An antibody Fv against a zinc ribbon protein from Evtepia

The starting design is an antibody Fv that sits on a zinc ribbon domain-containing protein from Evtepia sp., using loops from both chains. Nothing here has been measured: the structures and all changes in binding are computed.

Target sequence: MCQCCGMPLEESILSQEPDGTPNVAYCQWCYTGGKFVYETQEALIDLLSHHLAHPQWPPEQVRAHLAQLLPQLDHWRDRGEE

Starting design: VH: QVQLQESGPGLVKPSETLSLTCTVSGGSIDSNDYYWGWIRQPPGKGLEWIGSIYGSEYTKYNPSLKSRVTISVDTSKNQFSLKMNSMTAADTAVYYCARDSQGLAFPIYFGGPPPEDYWGQGTLVTVSS VL: QSALTQPPSVSGAPGQRVAISCTGSSADIRRYLYIHWYQQLPRTAPKLLIYGANKRLSGVPDRFSGSQSGTSASLVITGLQPEDEADYFCQSEDLREYSEVFGTGTKVTVL

Binder residues carry H: or L: for the heavy or light chain and are numbered sequentially along each. Residues without a prefix belong to the target, so H50 is a target histidine.

The heavy chain covers the loop around H54 and W57 and reaches across to C5 and M7. The light chain gathers around W29, meets the helix bearing L47, H50 and H51, and pairs L:K55 with E10. Each trial modifies the best design so far and is compared with it. Substitutions are discarded unless described as kept.

Trial 1 makes H:Y109→K in CDR-H3, and predicted affinity falls sharply. The tyrosine hydrogen-bonds to the backbone of C5 and lies against C5, G6, M7, L52 and L66. With lysine, the model cannot place the binder reliably. A flexible, charged chain is probably a poor substitute for a broad ring on this largely nonpolar patch.

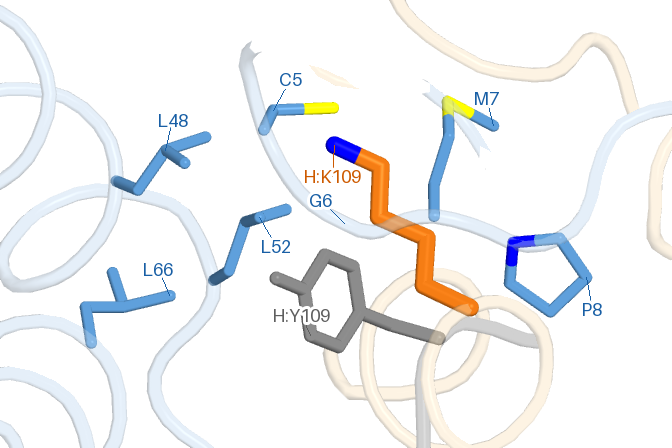
H:Y109→K near C5, M7, L52 and L66, with the old side chain gray, the new one orange and target residues blue. Each close-up shows one of several predicted models, with close polar atoms joined by dashes; the discussion ignores those that don't recur across predictions.

Trial 2 combines H:Y35→E, L:L95→I and L:Y98→D, and comes out behind in the prediction. H:Y35 in CDR-H1 rests on A53, H54 and P55, while the CDR-L3 residues together cover L47, H50 and H51. The variant has no dependable binding geometry. Trading two rings for carboxylates may sacrifice packing, though no single substitution can be blamed.

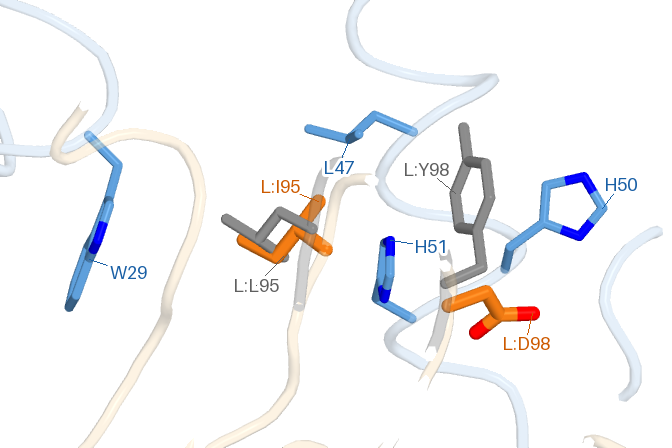
L:L95→I and L:Y98→D beside L47, H50 and H51.

Trial 3 tries H:Y109→N, and the modelled interaction gets much weaker. No reliable pose replaces the tyrosine's contacts. Asparagine is neutral and can hydrogen-bond, so lysine's charge seems an incomplete explanation: both replacements lack the ring that spans M7, L52 and L66.

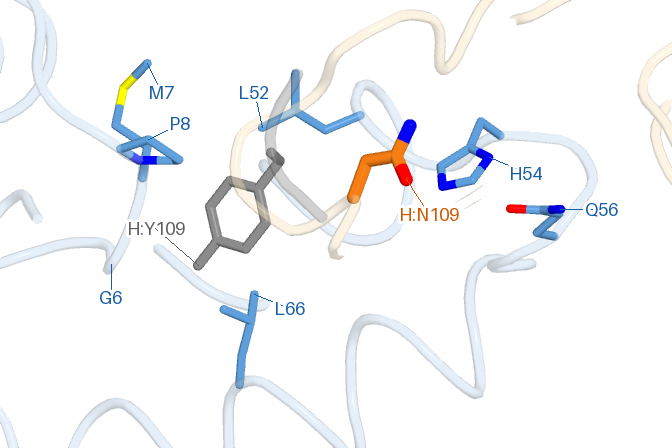
H:Y109→N near M7, L52 and L66.

In trial 4, H:G103→S leaves predicted affinity about the same. This CDR-H3 glycine only grazes H54, and serine brushes A53, H54 and P55 just as lightly. The position appears too peripheral for a small addition to matter.

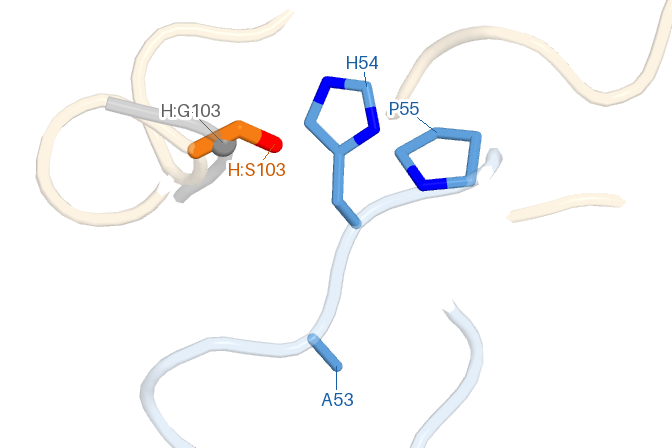
H:G103→S beside A53, H54 and P55.

Trial 5 introduces H:K60→Y in CDR-H2, which is expected to help. Lysine hydrogen-bonds to the backbone of H50, whereas tyrosine both bonds to that histidine and lies against it. Nearby, H:Y58 gains a hydrogen bond to E60 and H:Y54 loses one to the P55 backbone. A ring that supplies contact surface along with a polar group plausibly suits H50 better. The substitution is kept.

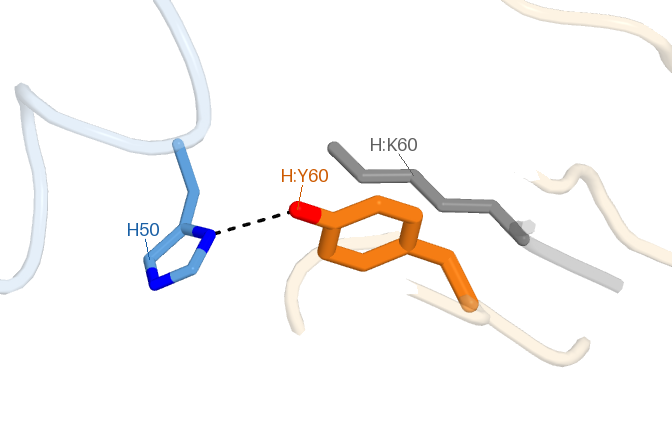
H:K60→Y next to H50.

With H:F110→L in trial 6, the modelled interaction gets weaker. The CDR-H3 phenylalanine touches L52, W57 and H65, but leucine reaches only the latter two. Light-chain contacts from L:I29 to W29 and from L:Y98 to H51 also disappear. Leucine preserves the nonpolar character but seems too small to bridge the site.

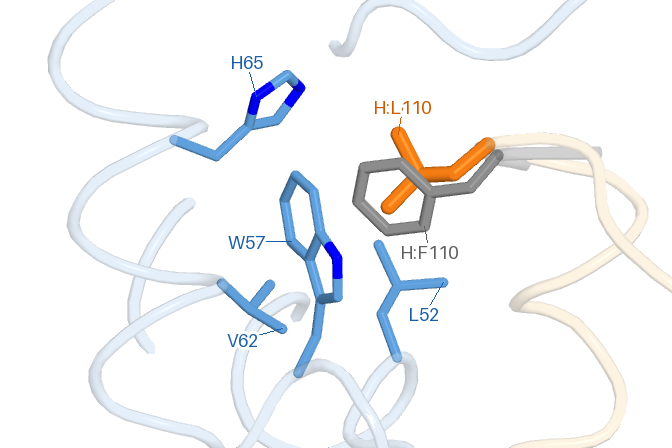
H:F110→L among L52, W57 and H65.

Trial 7 brings together H:Y58→L, L:I29→M and L:Y34→R, and falls far behind in the prediction. H:Y58 contacts H50, P59 and E60; in CDR-L1, L:I29 meets Q28, W29 and T32, and L:Y34 lies on M7, I13 and W29. The new complex is too uncertain to read. Arginine among nonpolar neighbors is one suspect, and the loss of the hydroxyl that bonds to E60 is another.

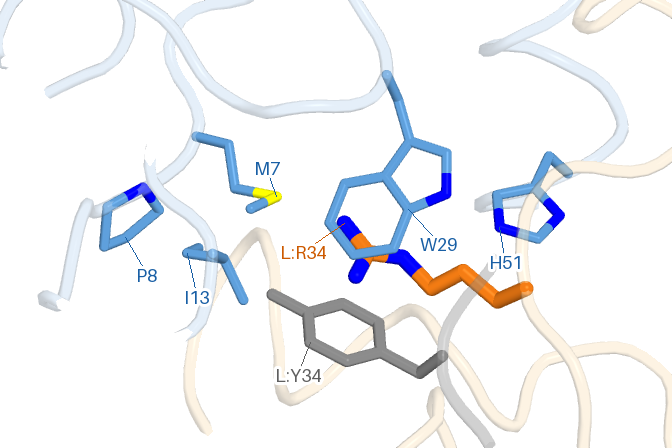
L:Y34→R near M7, I13 and W29.

The set in trial 8, H:Y54→I, H:G103→L and L:Y32→P, underperforms in silico. In CDR-H2, isoleucine still touches H54 but gives up tyrosine's bond to that residue's backbone and its contacts with P58 and P59. Position H:103 makes no consistent contact either way, and proline preserves the backbone bond from L:32 to W29. New hydrogen bonds to Q56 and T32 come with lost light-chain packing against W29, V37 and M7. Reduced nonpolar contact may explain the net loss.

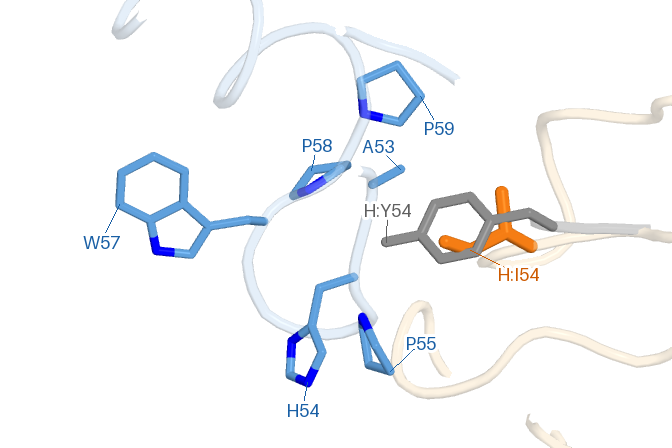
H:Y54→I beside H54, P58 and P59.

Trial 9 shortens a CDR-L3 side chain with L:L95→V, and predicted affinity falls. Leucine touches both L47 and H51, while valine retains only L47. Although L:L33 picks up H51 and H:D33 picks up P55, L:Y98 loses H51 and L:I29 loses W29. Valine probably lacks the reach to cover both helix residues.

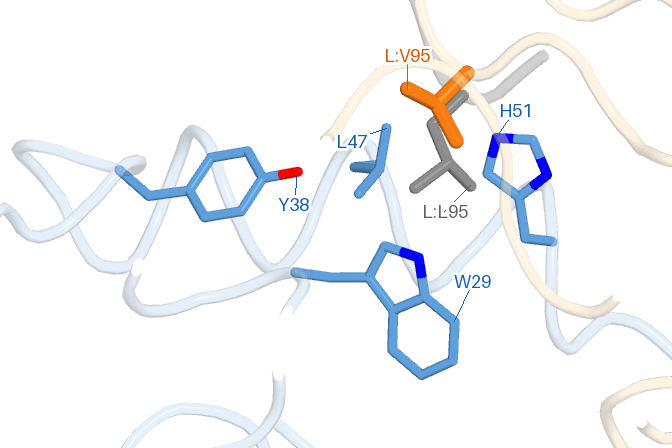
L:L95→V facing L47 and H51.

At the same position, trial 10 tests L:L95→K, which is expected to hurt badly. The model finds no convincing arrangement for the complex. Lysine has ample length, but it would bring a charge to the spot beside L47 where leucine offers only hydrocarbon.

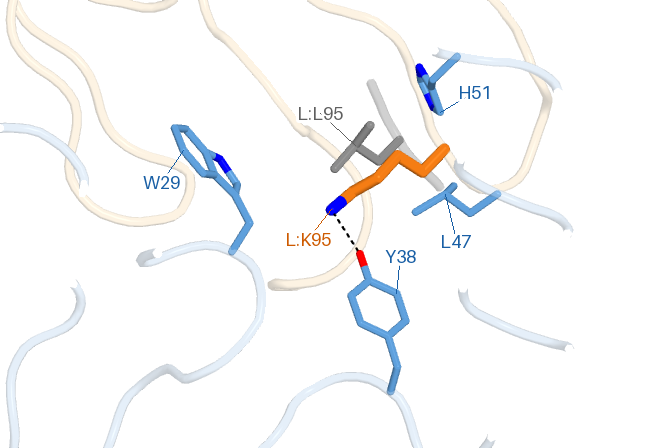
L:L95→K facing L47 and H51.

Trial 11 makes L:L33→I in CDR-L1, and the modelled interaction weakens greatly. Leucine rests against W29; with its isomer, the binder's placement becomes uncertain. Branching closer to the backbone might disturb the loop, but the contacts do not explain so large an effect.

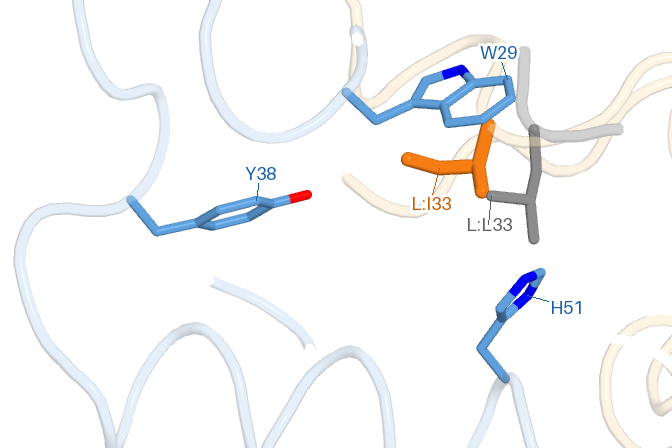
L:L33→I next to W29.

Trial 12 alters CDR-L3 with L:E93→D, L:L95→M and L:Y98→H, and predicted affinity drops steeply. The glutamate hardly reaches H51, whereas the leucine and tyrosine together cover L47, H50 and H51. No trustworthy pose emerges. Reshaping both packing residues at once may be the cause, though their effects cannot be separated.

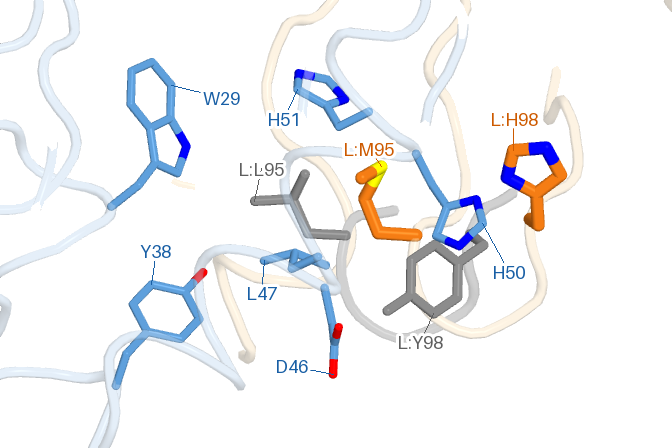
L:L95→M and L:Y98→H beside L47, H50 and H51.

Trial 13 combines L:I29→S, L:Y32→F and L:D94→S, and finishes roughly level in the prediction. Serine at L:29 gives up contacts with Q28 and W29 and only skims T32. Phenylalanine keeps the bond to W29, which comes from the binder's backbone, and L:94 remains marginal to H51. These side chains seem to contribute little, unless their effects cancel.

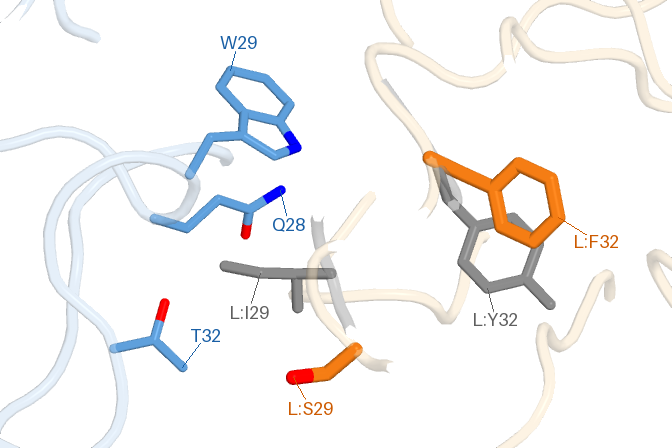
L:I29→S and L:Y32→F near Q28, W29 and T32.

In trial 14, H:Y58→D, H:Y109→F and L:L33→V together underperform by a wide margin in silico. The model gives no credible complex. Aspartate would put a negative charge near E60, phenylalanine lacks the hydroxyl available for bonding to C5, and valine beside W29 branches early, as isoleucine does. Any of these could contribute.

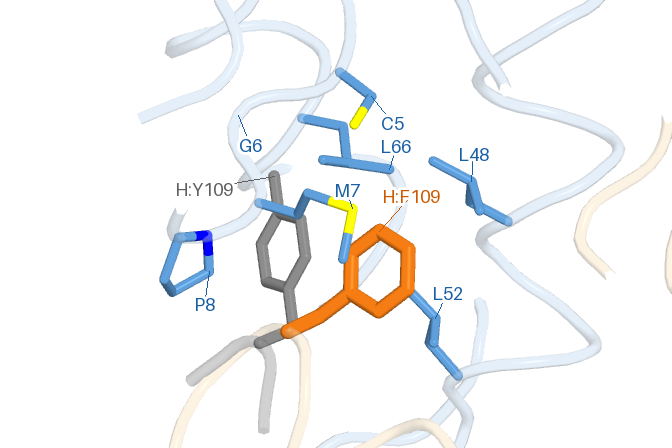
H:Y109→F near C5, M7, L52 and L66.

Trial 15 makes L:Y98→R in CDR-L3, and predicted affinity rises. Arginine keeps tyrosine's contacts with L47 and H50, drops H51, and adds a hydrogen bond from its own backbone to H50. H:Y35 also gains contact with P55. Arginine's long stem can plausibly cover the helix where the shorter aspartate and histidine might not, and its charge may suit nearby D46. The substitution is kept.

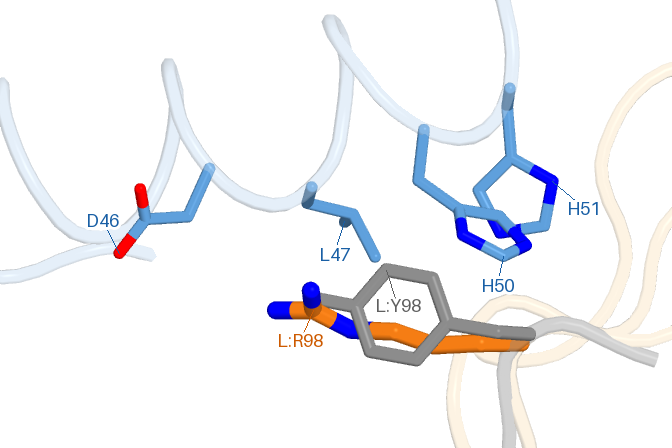
L:Y98→R beside D46, L47, H50 and H51.

Trial 16 joins H:Y54→F, H:P107→Y and L:E93→S, and comes out ahead in the prediction. Phenylalanine retains the contacts with A53, H54 and P55 that tyrosine makes in the best design so far. In CDR-H3, proline has no lasting contact, but the new tyrosine lies against H54 and hydrogen-bonds to it. Serine largely withdraws from H51, which H:A105 and L:L33 now touch. H:Y60 regains a bond to H50, while L:R98 loses its backbone bond there and H:F110 loses L52. The new ring on H54 is an appealing explanation, but it is not tested alone. All three substitutions are kept.

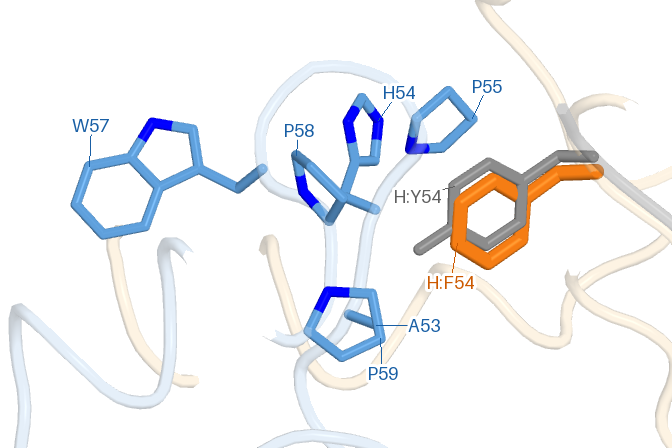
H:Y54→F beside A53, H54 and P55.

With H:F106→Q, L:L33→S and L:L95→I in trial 17, the modelled interaction gets much weaker. In CDR-H3, glutamine keeps H54 but trades phenylalanine's W57 contact for L52. Serine replaces packing against W29 and H51 with a hydrogen bond to H51, while isoleucine still touches L47 and H51. L:R30 gains L47 and L:R98 bonds to H50, but bonds from H:Y107 to H54 and L:Y34 to E10 vanish, as does H:Y109's packing against C5. Polar gains apparently fail to repay losses that include contact with both tryptophans.

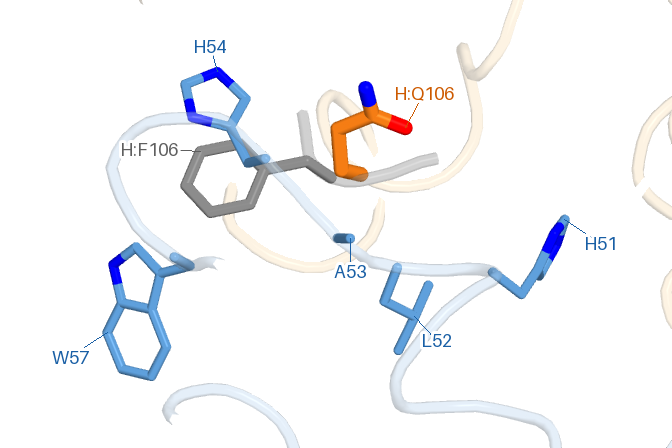
H:F106→Q near L52, H54 and W57.

The best design overall comes from trial 16 and carries H:Y54→F, H:K60→Y, H:P107→Y, L:E93→S and L:Y98→R. It far outperforms the start in silico, and its interface is modelled with confidence.

Final design: VH: QVQLQESGPGLVKPSETLSLTCTVSGGSIDSNDYYWGWIRQPPGKGLEWIGSIFGSEYTYYNPSLKSRVTISVDTSKNQFSLKMNSMTAADTAVYYCARDSQGLAFYIYFGGPPPEDYWGQGTLVTVSS VL: QSALTQPPSVSGAPGQRVAISCTGSSADIRRYLYIHWYQQLPRTAPKLLIYGANKRLSGVPDRFSGSQSGTSASLVITGLQPEDEADYFCQSSDLRERSEVFGTGTKVTVL

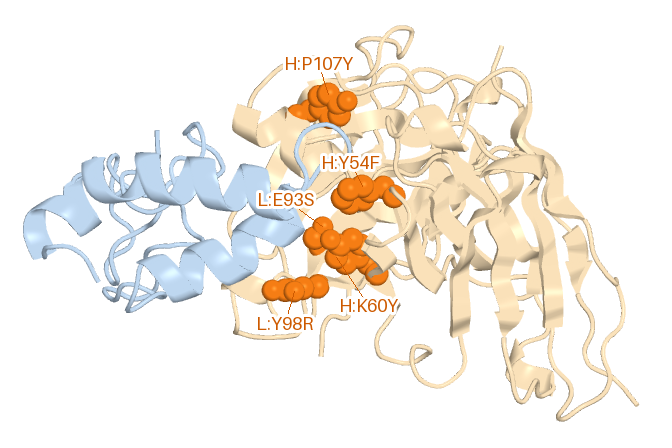
The final complex, with the target pale blue, the binder pale orange and side chains that differ from the start as orange spheres.

The predictions favor a binder that meets this target with aromatic rings, several of which also hydrogen-bond. Tyrosine suits H:109, across C5, M7 and L52, and H:60, against H50. Phenylalanine at H:110 covers W57 and H65. The favored design also surrounds the loop from A53 to P59 with rings at H:35, H:54, H:58, H:106 and H:107, although these are tested only in combinations.

On the light chain, the predictions favor leucine at L:33 against W29, leucine at L:95 between L47 and H51, and arginine at L:98, which in the final model touches H50 and bonds to the D46 backbone. L:Y34, L:N54 and L:K55 supply polar partners for E10. Small side chains appear acceptable at H:103, L:29, L:93 and L:94. The changes to avoid are lysine or asparagine at H:109, lysine at L:95, and seemingly conservative swaps that shorten or rebranch the side chains at H:110, L:33 and L:95.